Student: A tyrosine on a helix of ClpS, the ATP-dependent Clp protease adapter protein, sits among glutamates and glutamines at the site this nanobody covers.

The target sequence is: MHAPSEIRLTFNQDRPQSNEDDGSGLAVQEAKPILQAPPMYKVVLFNDDYTPMDFVVEVLETFFSLNRELATKIMLTVHTEGRAVCGLFTRDIAETKAMQVNQYARESQHPLLCEIEKDG

The starting nanobody is: QVQLVESGGGLVQAGGSLRLSCAASGISVSNSFMAWYRQDPGKQRALVARISPRGRTYYDDSVKGRFTISRDNAKNTVHLQMNSLKPEDTAVYYCNAFDVDTAEKYWGQGTQVTVSS

Predicted structure:
């Protein structure tokens, strides 16, 4: 018989780091070191038939800090392949980038679509 | 709070020049897409010129070669130099800002430009 595990909703519990050199029977807890990289997300632009190519280049230069040469290459990839990755970020940064791009596109009356995808 | 205050409009003879200014507060012009729009009576506002945070400019075809948008980051202002004015340029001109970080858009109150024949 097992009790179902329950997800704790508090995140302020600090775990002391312990050294287990003396070999105890139970390693009940440990401070988790930073062994795991945070999950990364691609920020992706999608092609459409209406958004001007120069607008896409401007978006890439401004929101992704790309030079004009690389921004143009990525814009051409969007046009020819239907989509392109603009950058790789942690989730919160990727979400912010997609929101900024989509909002600017809508304020500029363009249907350009930007979404995030988990990398991996 | 963000404010955009336009100045420099007025009456000018055809072929003349005007310089519009947009003083911004509560927002950085260096971190915004700054633009000038104009509005004819009964019509929607139309984009005239835009300058990106990186300094890239766009102009409507009807004003290319006659109008120049520029930005003064130290004074937090944007300008529209309007040369070779035509009666068709008569409109209310609005300053517009899009803040890159917040994705919020702001408008000024507008300034009248009237070009007489």
């Amino acid at each position: 018989m097992h009790a179902p595990s329950e997800i704790r909703l508090t995140f302020n519990q600090d775990r002391p780091q312990s050294n287990e050199d003396d070999g105890s029977g139970l390693a009940v807890q440990e401070a988790k070191p930073i062994l795991q990289a945070p999950p990364m997300y691609k920020v992706v632009l999608f092609n459409d038939d209406y958004t001007p190519m120069d607008f896409v280049v401007e978006v890439l230069e401004t929101f992704f800090s790309l030079n004009r040469e690389l921004a143009t290459k990525i814009m051409l990839t969007v046009h020819t392949e239907g989509r392109a990755v603009c950058g790789l970020f942690t989730r919160d940064i990727a979400e912010t980038k997609a929101m900024q791009v989509n909002q600017y596109a809508r304020e500029s009356q363009h249907p350009l679509l930007c979404e995030i995808e988990k990398d991996g | 709070q963000v404010q955009l205050v336009e100045s420099g409009g007025g009456l000018v003879q055809a072929g003349g020049s005007l310089r519009l200014s947009c003083a911004a507060s509560g927002i950085s012009v260096s971190n915004s897409f700054m633009a000038w729009y104009r509005q004819d009576p009964g019509k929607q506002r139309a984009l005239v010129a835009r300058i990106s945070p990186r300094g890239r400019t766009y102009y409507d075809d009807s004003v290319k070669g006659r109008f120049t948008i520029s930005r003064d980051n130290a004074k937090n202002t944007v300008h529209l130099q309007m040369n070779s004015l035509k009666p068709e340029d008569t409109a209310v001109y609005y300053c517009n800002a899009f803040d890159v970080d917040t994705a919020e858009k702001y408008w000024g109150q507008g300034t009248q430009v009237t070009v007489s024949s």

How do they meet?

Tutor: Every structure and outcome here is computed, and none comes from measurement. Numbering runs sequentially along each chain, without an antibody scheme. That tyrosine is the target's Tyr104, touched by the binder's Phe33 from CDR1, Arg50 from CDR2 and Phe98 from CDR3. CDR2 lies along the target's Glu58, Glu61 and Thr62, while CDR3 reaches across to its Gln100, Gln103 and Glu107.

Student: Can you tell me whether changing the binder's proline 53 to valine weakens binding?

Tutor: Yes, it is predicted to be a weaker binder. Pro53 in CDR2 rests against the target's Thr62, and the variant cannot be placed reliably. Valine is also nonpolar, so the loss may reflect how proline's ring restrains the loop. The starting design remains the current lead.

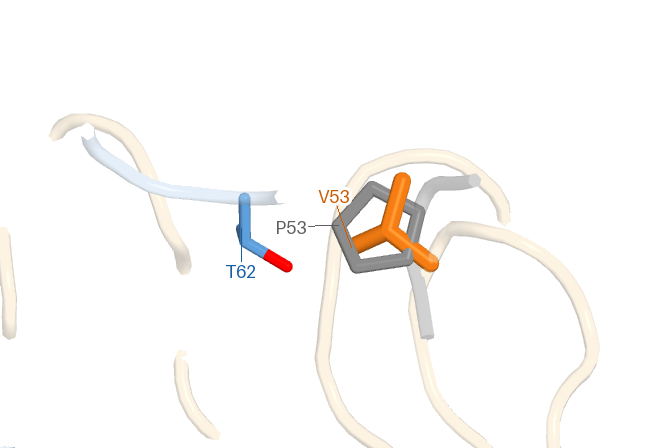
Proline 53 to valine beside the target's Thr62, with the old side chain gray, the new one orange and target residues blue. These views use one predicted model apiece and draw its polar contacts as dashes; the discussion ignores those that don't recur across predictions.

Student: Does the binder bind ClpS better with aspartate 101 to tyrosine?

Tutor: No, worse in the prediction, so Asp101 stays. This CDR3 residue has a backbone hydrogen bond with the target's Gln100, and with tyrosine the docking is uncertain. Tyrosine could supply the same backbone atoms, so the contact alone does not explain the loss.

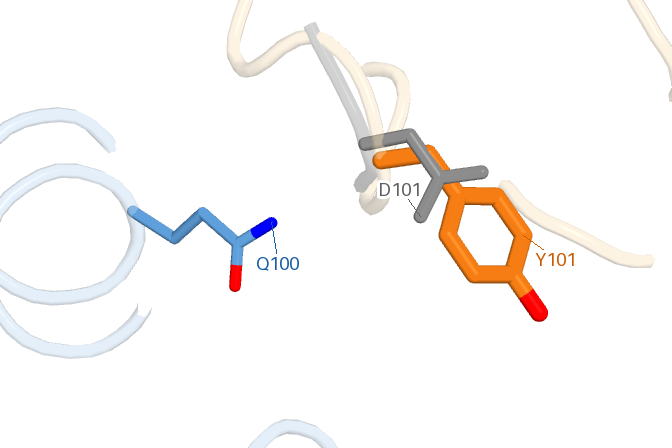
Aspartate 101 to tyrosine, with the target's Gln100.

Student: Should I expect arginine 54 to tyrosine to boost binding?

Tutor: No, expect a steep decline, and the edit is dropped. Arg54 in CDR2 hydrogen-bonds to the backbone of the target's Glu61, while the tyrosine variant has no dependable placement. A broad, rigid ring may fit poorly where a flexible chain could bend.

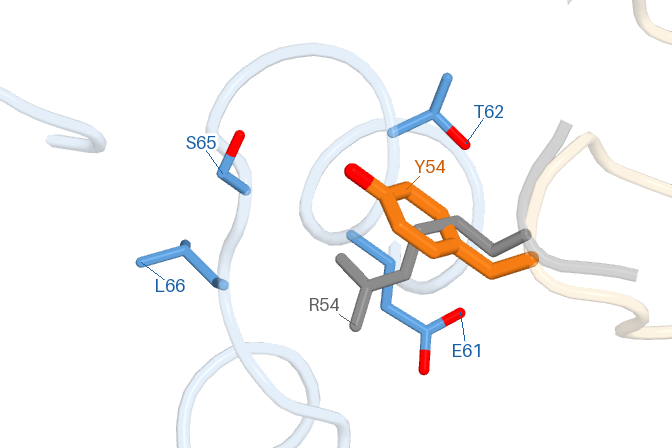
Arginine 54 to tyrosine, with the target's Glu61, Thr62, Ser65 and Leu66.

Student: I wonder whether arginine 54 to valine makes it a weaker binder.

Tutor: Not weaker; predicted to be stronger, in fact. Valine gives up the hydrogen bond and nestles against the target's Glu61, and the binder's Val100 gains a backbone hydrogen bond with the target's Gln100. Taken with tyrosine, this suggests that a compact side chain matters more here than a polar bond. This variant becomes the current lead.

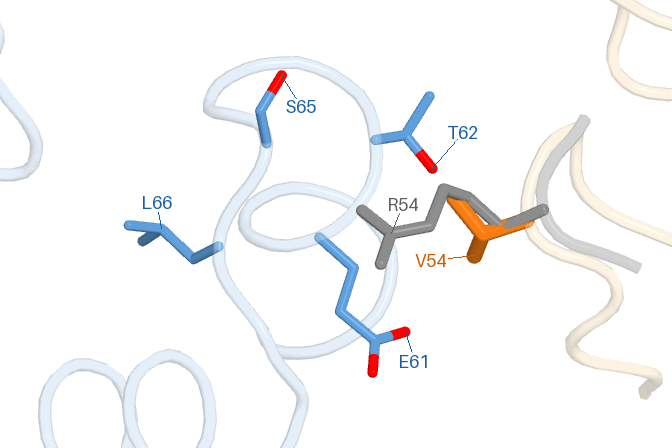
Arginine 54 to valine, with the target's Glu61, Thr62, Ser65 and Leu66.

Student: Is binding better with arginine 56 to phenylalanine?

Tutor: No, it is computed to be much worse. In the current lead, Arg56 of CDR2 touches the target's Glu58 and forms a salt bridge with its Glu61, though it lies near the similarly charged Arg68. Phenylalanine leaves the pose unresolved. The bridge probably outweighs any repulsion, and arginine is kept.

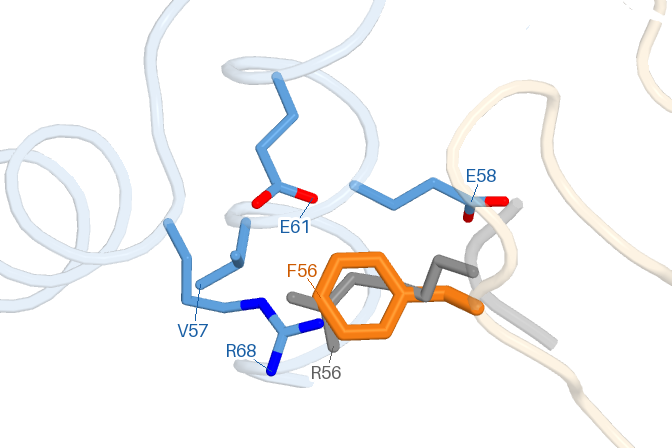
Arginine 56 to phenylalanine, with the target's Val57, Glu58, Glu61 and Arg68.

Student: Should I expect a boost from phenylalanine 98 to leucine?

Tutor: No, expect a large decline. Phe98 in CDR3 lies against the target's Gln103, Tyr104 and Glu107, and with leucine no trustworthy arrangement emerges. Leucine keeps the hydrophobic character but perhaps cannot cover that surface as a flat ring does. The current lead stands.

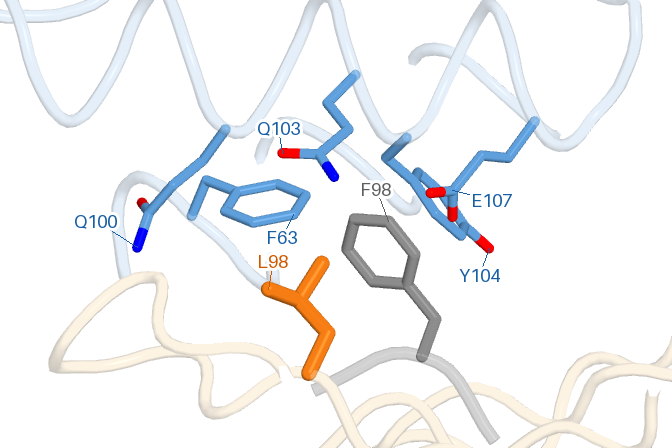
Phenylalanine 98 to leucine, with the target's Phe63, Gln100, Gln103, Tyr104 and Glu107.

Student: Might aspartate 101 to leucine weaken the binder?

Tutor: Yes, the modelled binding is far weaker, so aspartate stays. As with tyrosine, the pose is too uncertain to say whether the backbone bond to the target's Gln100 survives. Both replacements are larger and uncharged, so a small, charged side chain may help this loop hold its shape.

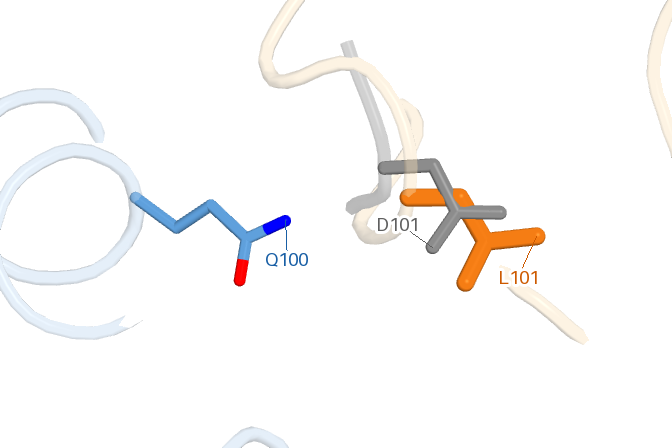
Aspartate 101 to leucine, with the target's Gln100.

Student: Does it bind better with phenylalanine 98 to isoleucine?

Tutor: No, far worse by prediction, and the edit is discarded. The ring's contacts with the target's Gln103, Tyr104 and Glu107 give way to an unsettled docking. Isoleucine branches closer to the backbone than leucine, yet both lose heavily, which suggests that hydrophobicity alone is insufficient.

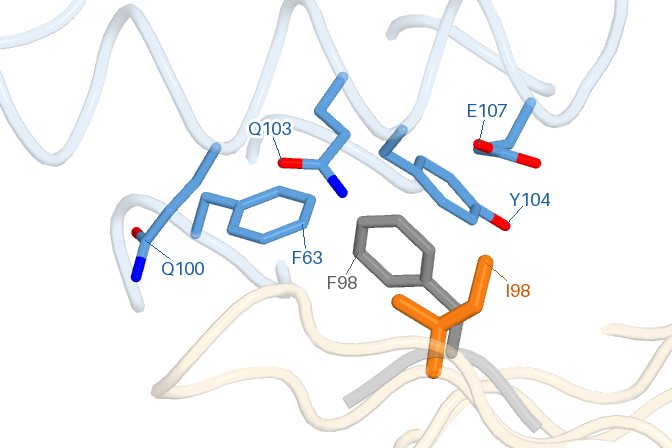
Phenylalanine 98 to isoleucine, with the target's Phe63, Gln100, Gln103, Tyr104 and Glu107.

Student: Is serine 52 to tyrosine likely to boost binding?

Tutor: No, expect a sharp drop. In the current lead, Ser52 of CDR2 sits against the target's Glu58, and the variant has no reliable position on ClpS. A big ring could crowd that glutamate, which also pairs with the binder's Arg50. Serine is retained.

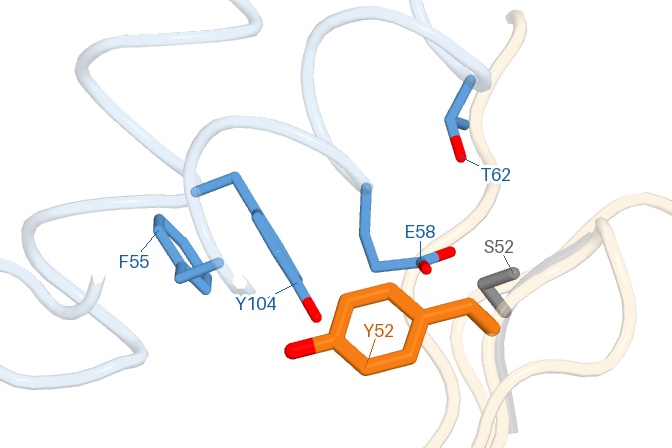
Serine 52 to tyrosine, with the target's Phe55, Glu58, Thr62 and Tyr104.

Student: I wonder if arginine 50 to lysine makes a weaker binder.

Tutor: Not weaker; predicted to be far stronger. Lysine keeps both the salt bridge with the target's Glu58 and the hydrogen bond to its Tyr104. The binder's Ser52 and Arg56 stop touching Glu58, and Arg56 now leans on the target's Arg68. These shifts do not readily explain so large a gain, though lysine's smaller charged tip may fit more easily. The current lead now carries Lys50 and Val54.

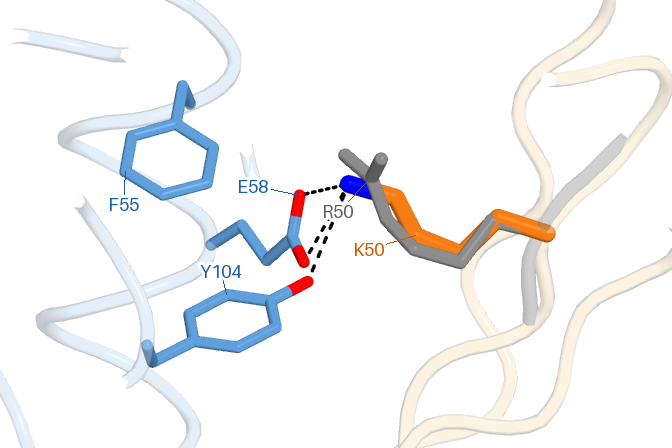
Arginine 50 to lysine, with the target's Phe55, Glu58 and Tyr104.

Student: Does the binder do better with arginine 56 to leucine?

Tutor: No, predicted binding is much worse, so Arg56 stays. It bridges to the target's Glu61 and touches its Arg68, whereas the leucine variant cannot be docked with any certainty. Aromatic and aliphatic replacements both fare badly, pointing to the charge pairing as the likely need.

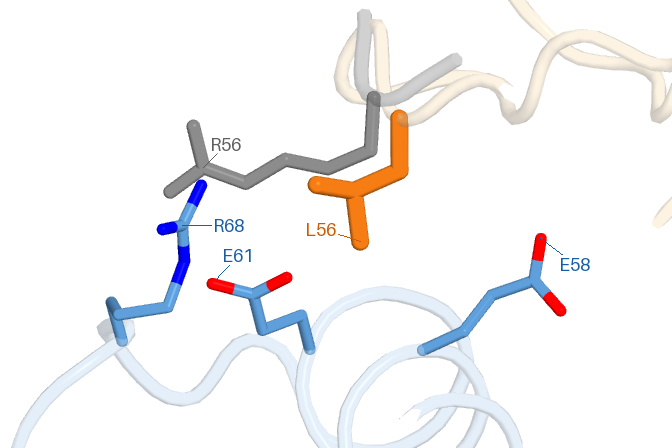
Arginine 56 to leucine, with the target's Glu58, Glu61 and Arg68.

Student: Should I expect alanine 103 to phenylalanine to boost binding?

Tutor: No, expect a large decline. Ala103 in CDR3 touches the target's Met99 and Gln103, and phenylalanine reaches its Gln100 as well. But the binder's Val100 loses contact with the target's Thr62, and the binder's Asp101 swaps its backbone bond with Gln100 for a different hydrogen bond to that residue. The ring seems to win its extra contact by displacing the loop. The current lead is unchanged.

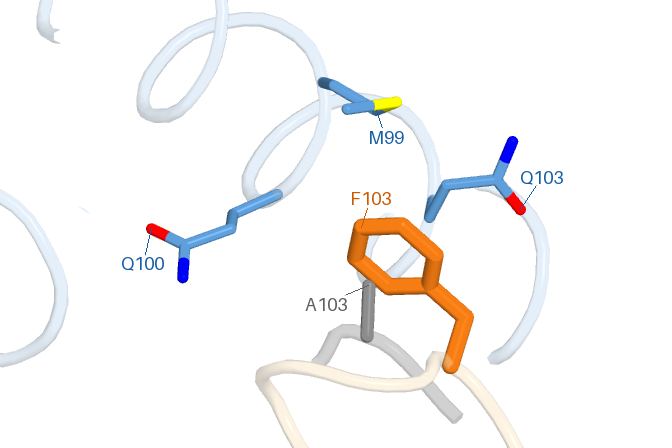
Alanine 103 to phenylalanine, with the target's Met99, Gln100 and Gln103.

Student: Would alanine 103 to glutamate weaken binding?

Tutor: Yes, greatly, in the prediction, and alanine is kept. Its snug fit against the target's Met99 and Gln103 gives way to a doubtful pose. A charge beside methionine may be costly, but the phenylalanine result makes limited room the simpler shared explanation.

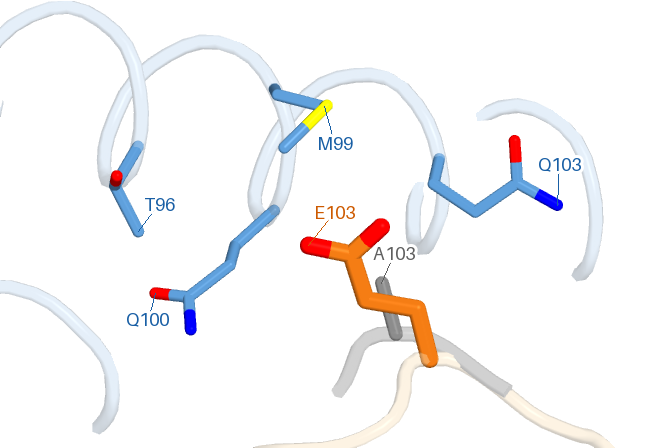
Alanine 103 to glutamate, with the target's Thr96, Met99, Gln100 and Gln103.

Student: Does it bind ClpS better with lysine 105 to serine?

Tutor: Yes, better, as modelled. Lys105 in CDR3 touches the target's Glu107 and forms a salt bridge with it. Serine keeps the contact and makes a hydrogen bond instead. A short side chain has less motion to give up on binding, which may compensate for the lost charge. Ser105 joins the current lead.

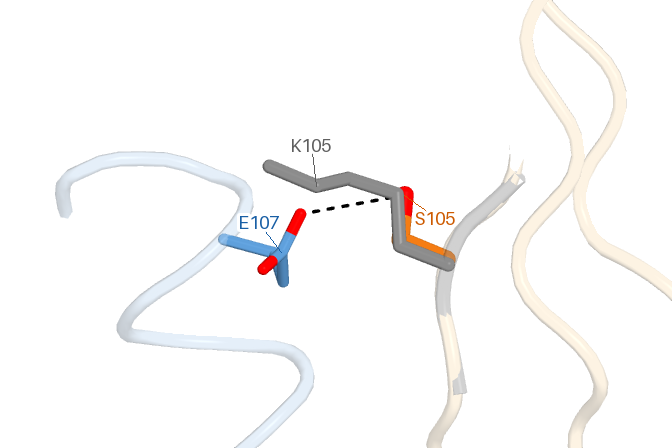
Lysine 105 to serine, with the target's Glu107.

Student: Should I expect a boost from lysine 50 to leucine?

Tutor: No, expect a steep fall, so lysine stays. Leucine can make neither the salt bridge with the target's Glu58 nor the hydrogen bond to its Tyr104, and the variant finds no convincing placement. Arginine and lysine both supply those bonds, so a positive hydrogen-bond donor appears important here.

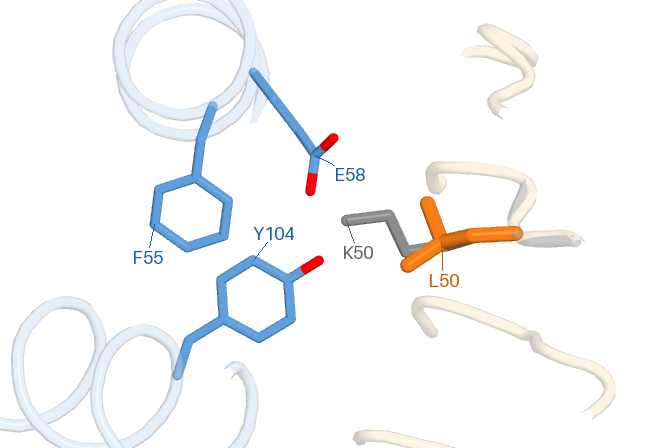
Lysine 50 to leucine, laid onto the earlier design's pose, with the target's Phe55, Glu58 and Tyr104.

Student: Can you tell me whether phenylalanine 98 to glycine weakens the binder?

Tutor: Yes, it is predicted to be far weaker, and Phe98 remains. Glycine leaves no side chain to meet the target's Gln103, Tyr104 and Glu107, and the complex is poorly defined. Together with leucine and isoleucine, this suggests that the broad aromatic face is what counts.

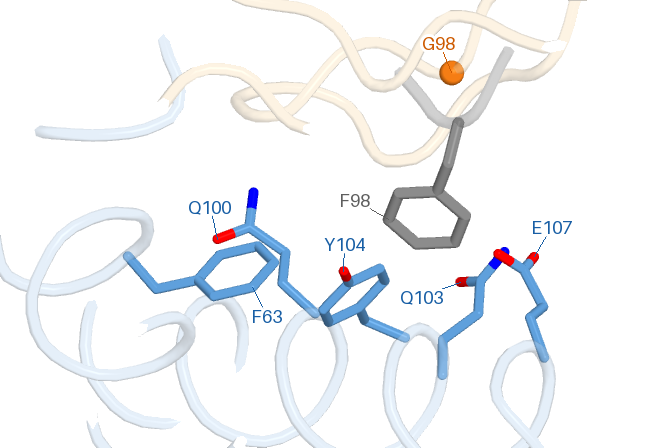
Phenylalanine 98 to glycine, with the target's Phe63, Gln100, Gln103, Tyr104 and Glu107.

Student: Which design comes out best overall?

Tutor: The one combining arginine 54 to valine, arginine 50 to lysine and lysine 105 to serine. It is predicted to bind far better than the starting design, with a confidently modelled interface.

Its sequence is: QVQLVESGGGLVQAGGSLRLSCAASGISVSNSFMAWYRQDPGKQRALVAKISPVGRTYYDDSVKGRFTISRDNAKNTVHLQMNSLKPEDTAVYYCNAFDVDTAESYWGQGTQVTVSS

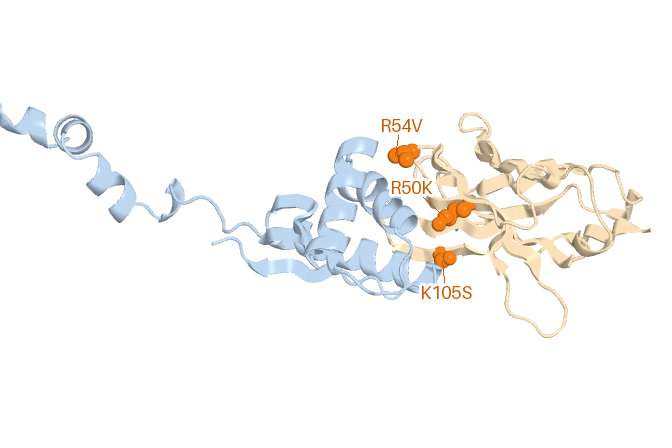
The whole final complex, with the target pale blue, the binder pale orange and the side chains that differ from the start as orange spheres.

Student: So what does this target want from a binder?

Tutor: The predictions favor positive charges facing its Glu58 and Glu61: lysine at binder position 50, which also bonds to the target's Tyr104, and arginine at 56. They favor phenylalanine at 98, spread over the target's Gln103, Tyr104 and Glu107. The binder's Phe33 and Val100 cover the target's Thr62 and Phe63, although no edit tests either.

Around these, the predictions prefer compact binder residues: Ser52, Pro53, Val54, Asp101, Ala103 and Ser105. They argue against nonpolar replacements at 50 or 56, losing the ring at 98 or the proline at 53, and adding bulk at 52, 101 or 103. Every newly introduced aromatic ring lowers predicted binding, while all the predicted gains come from making a long, positively charged side chain smaller.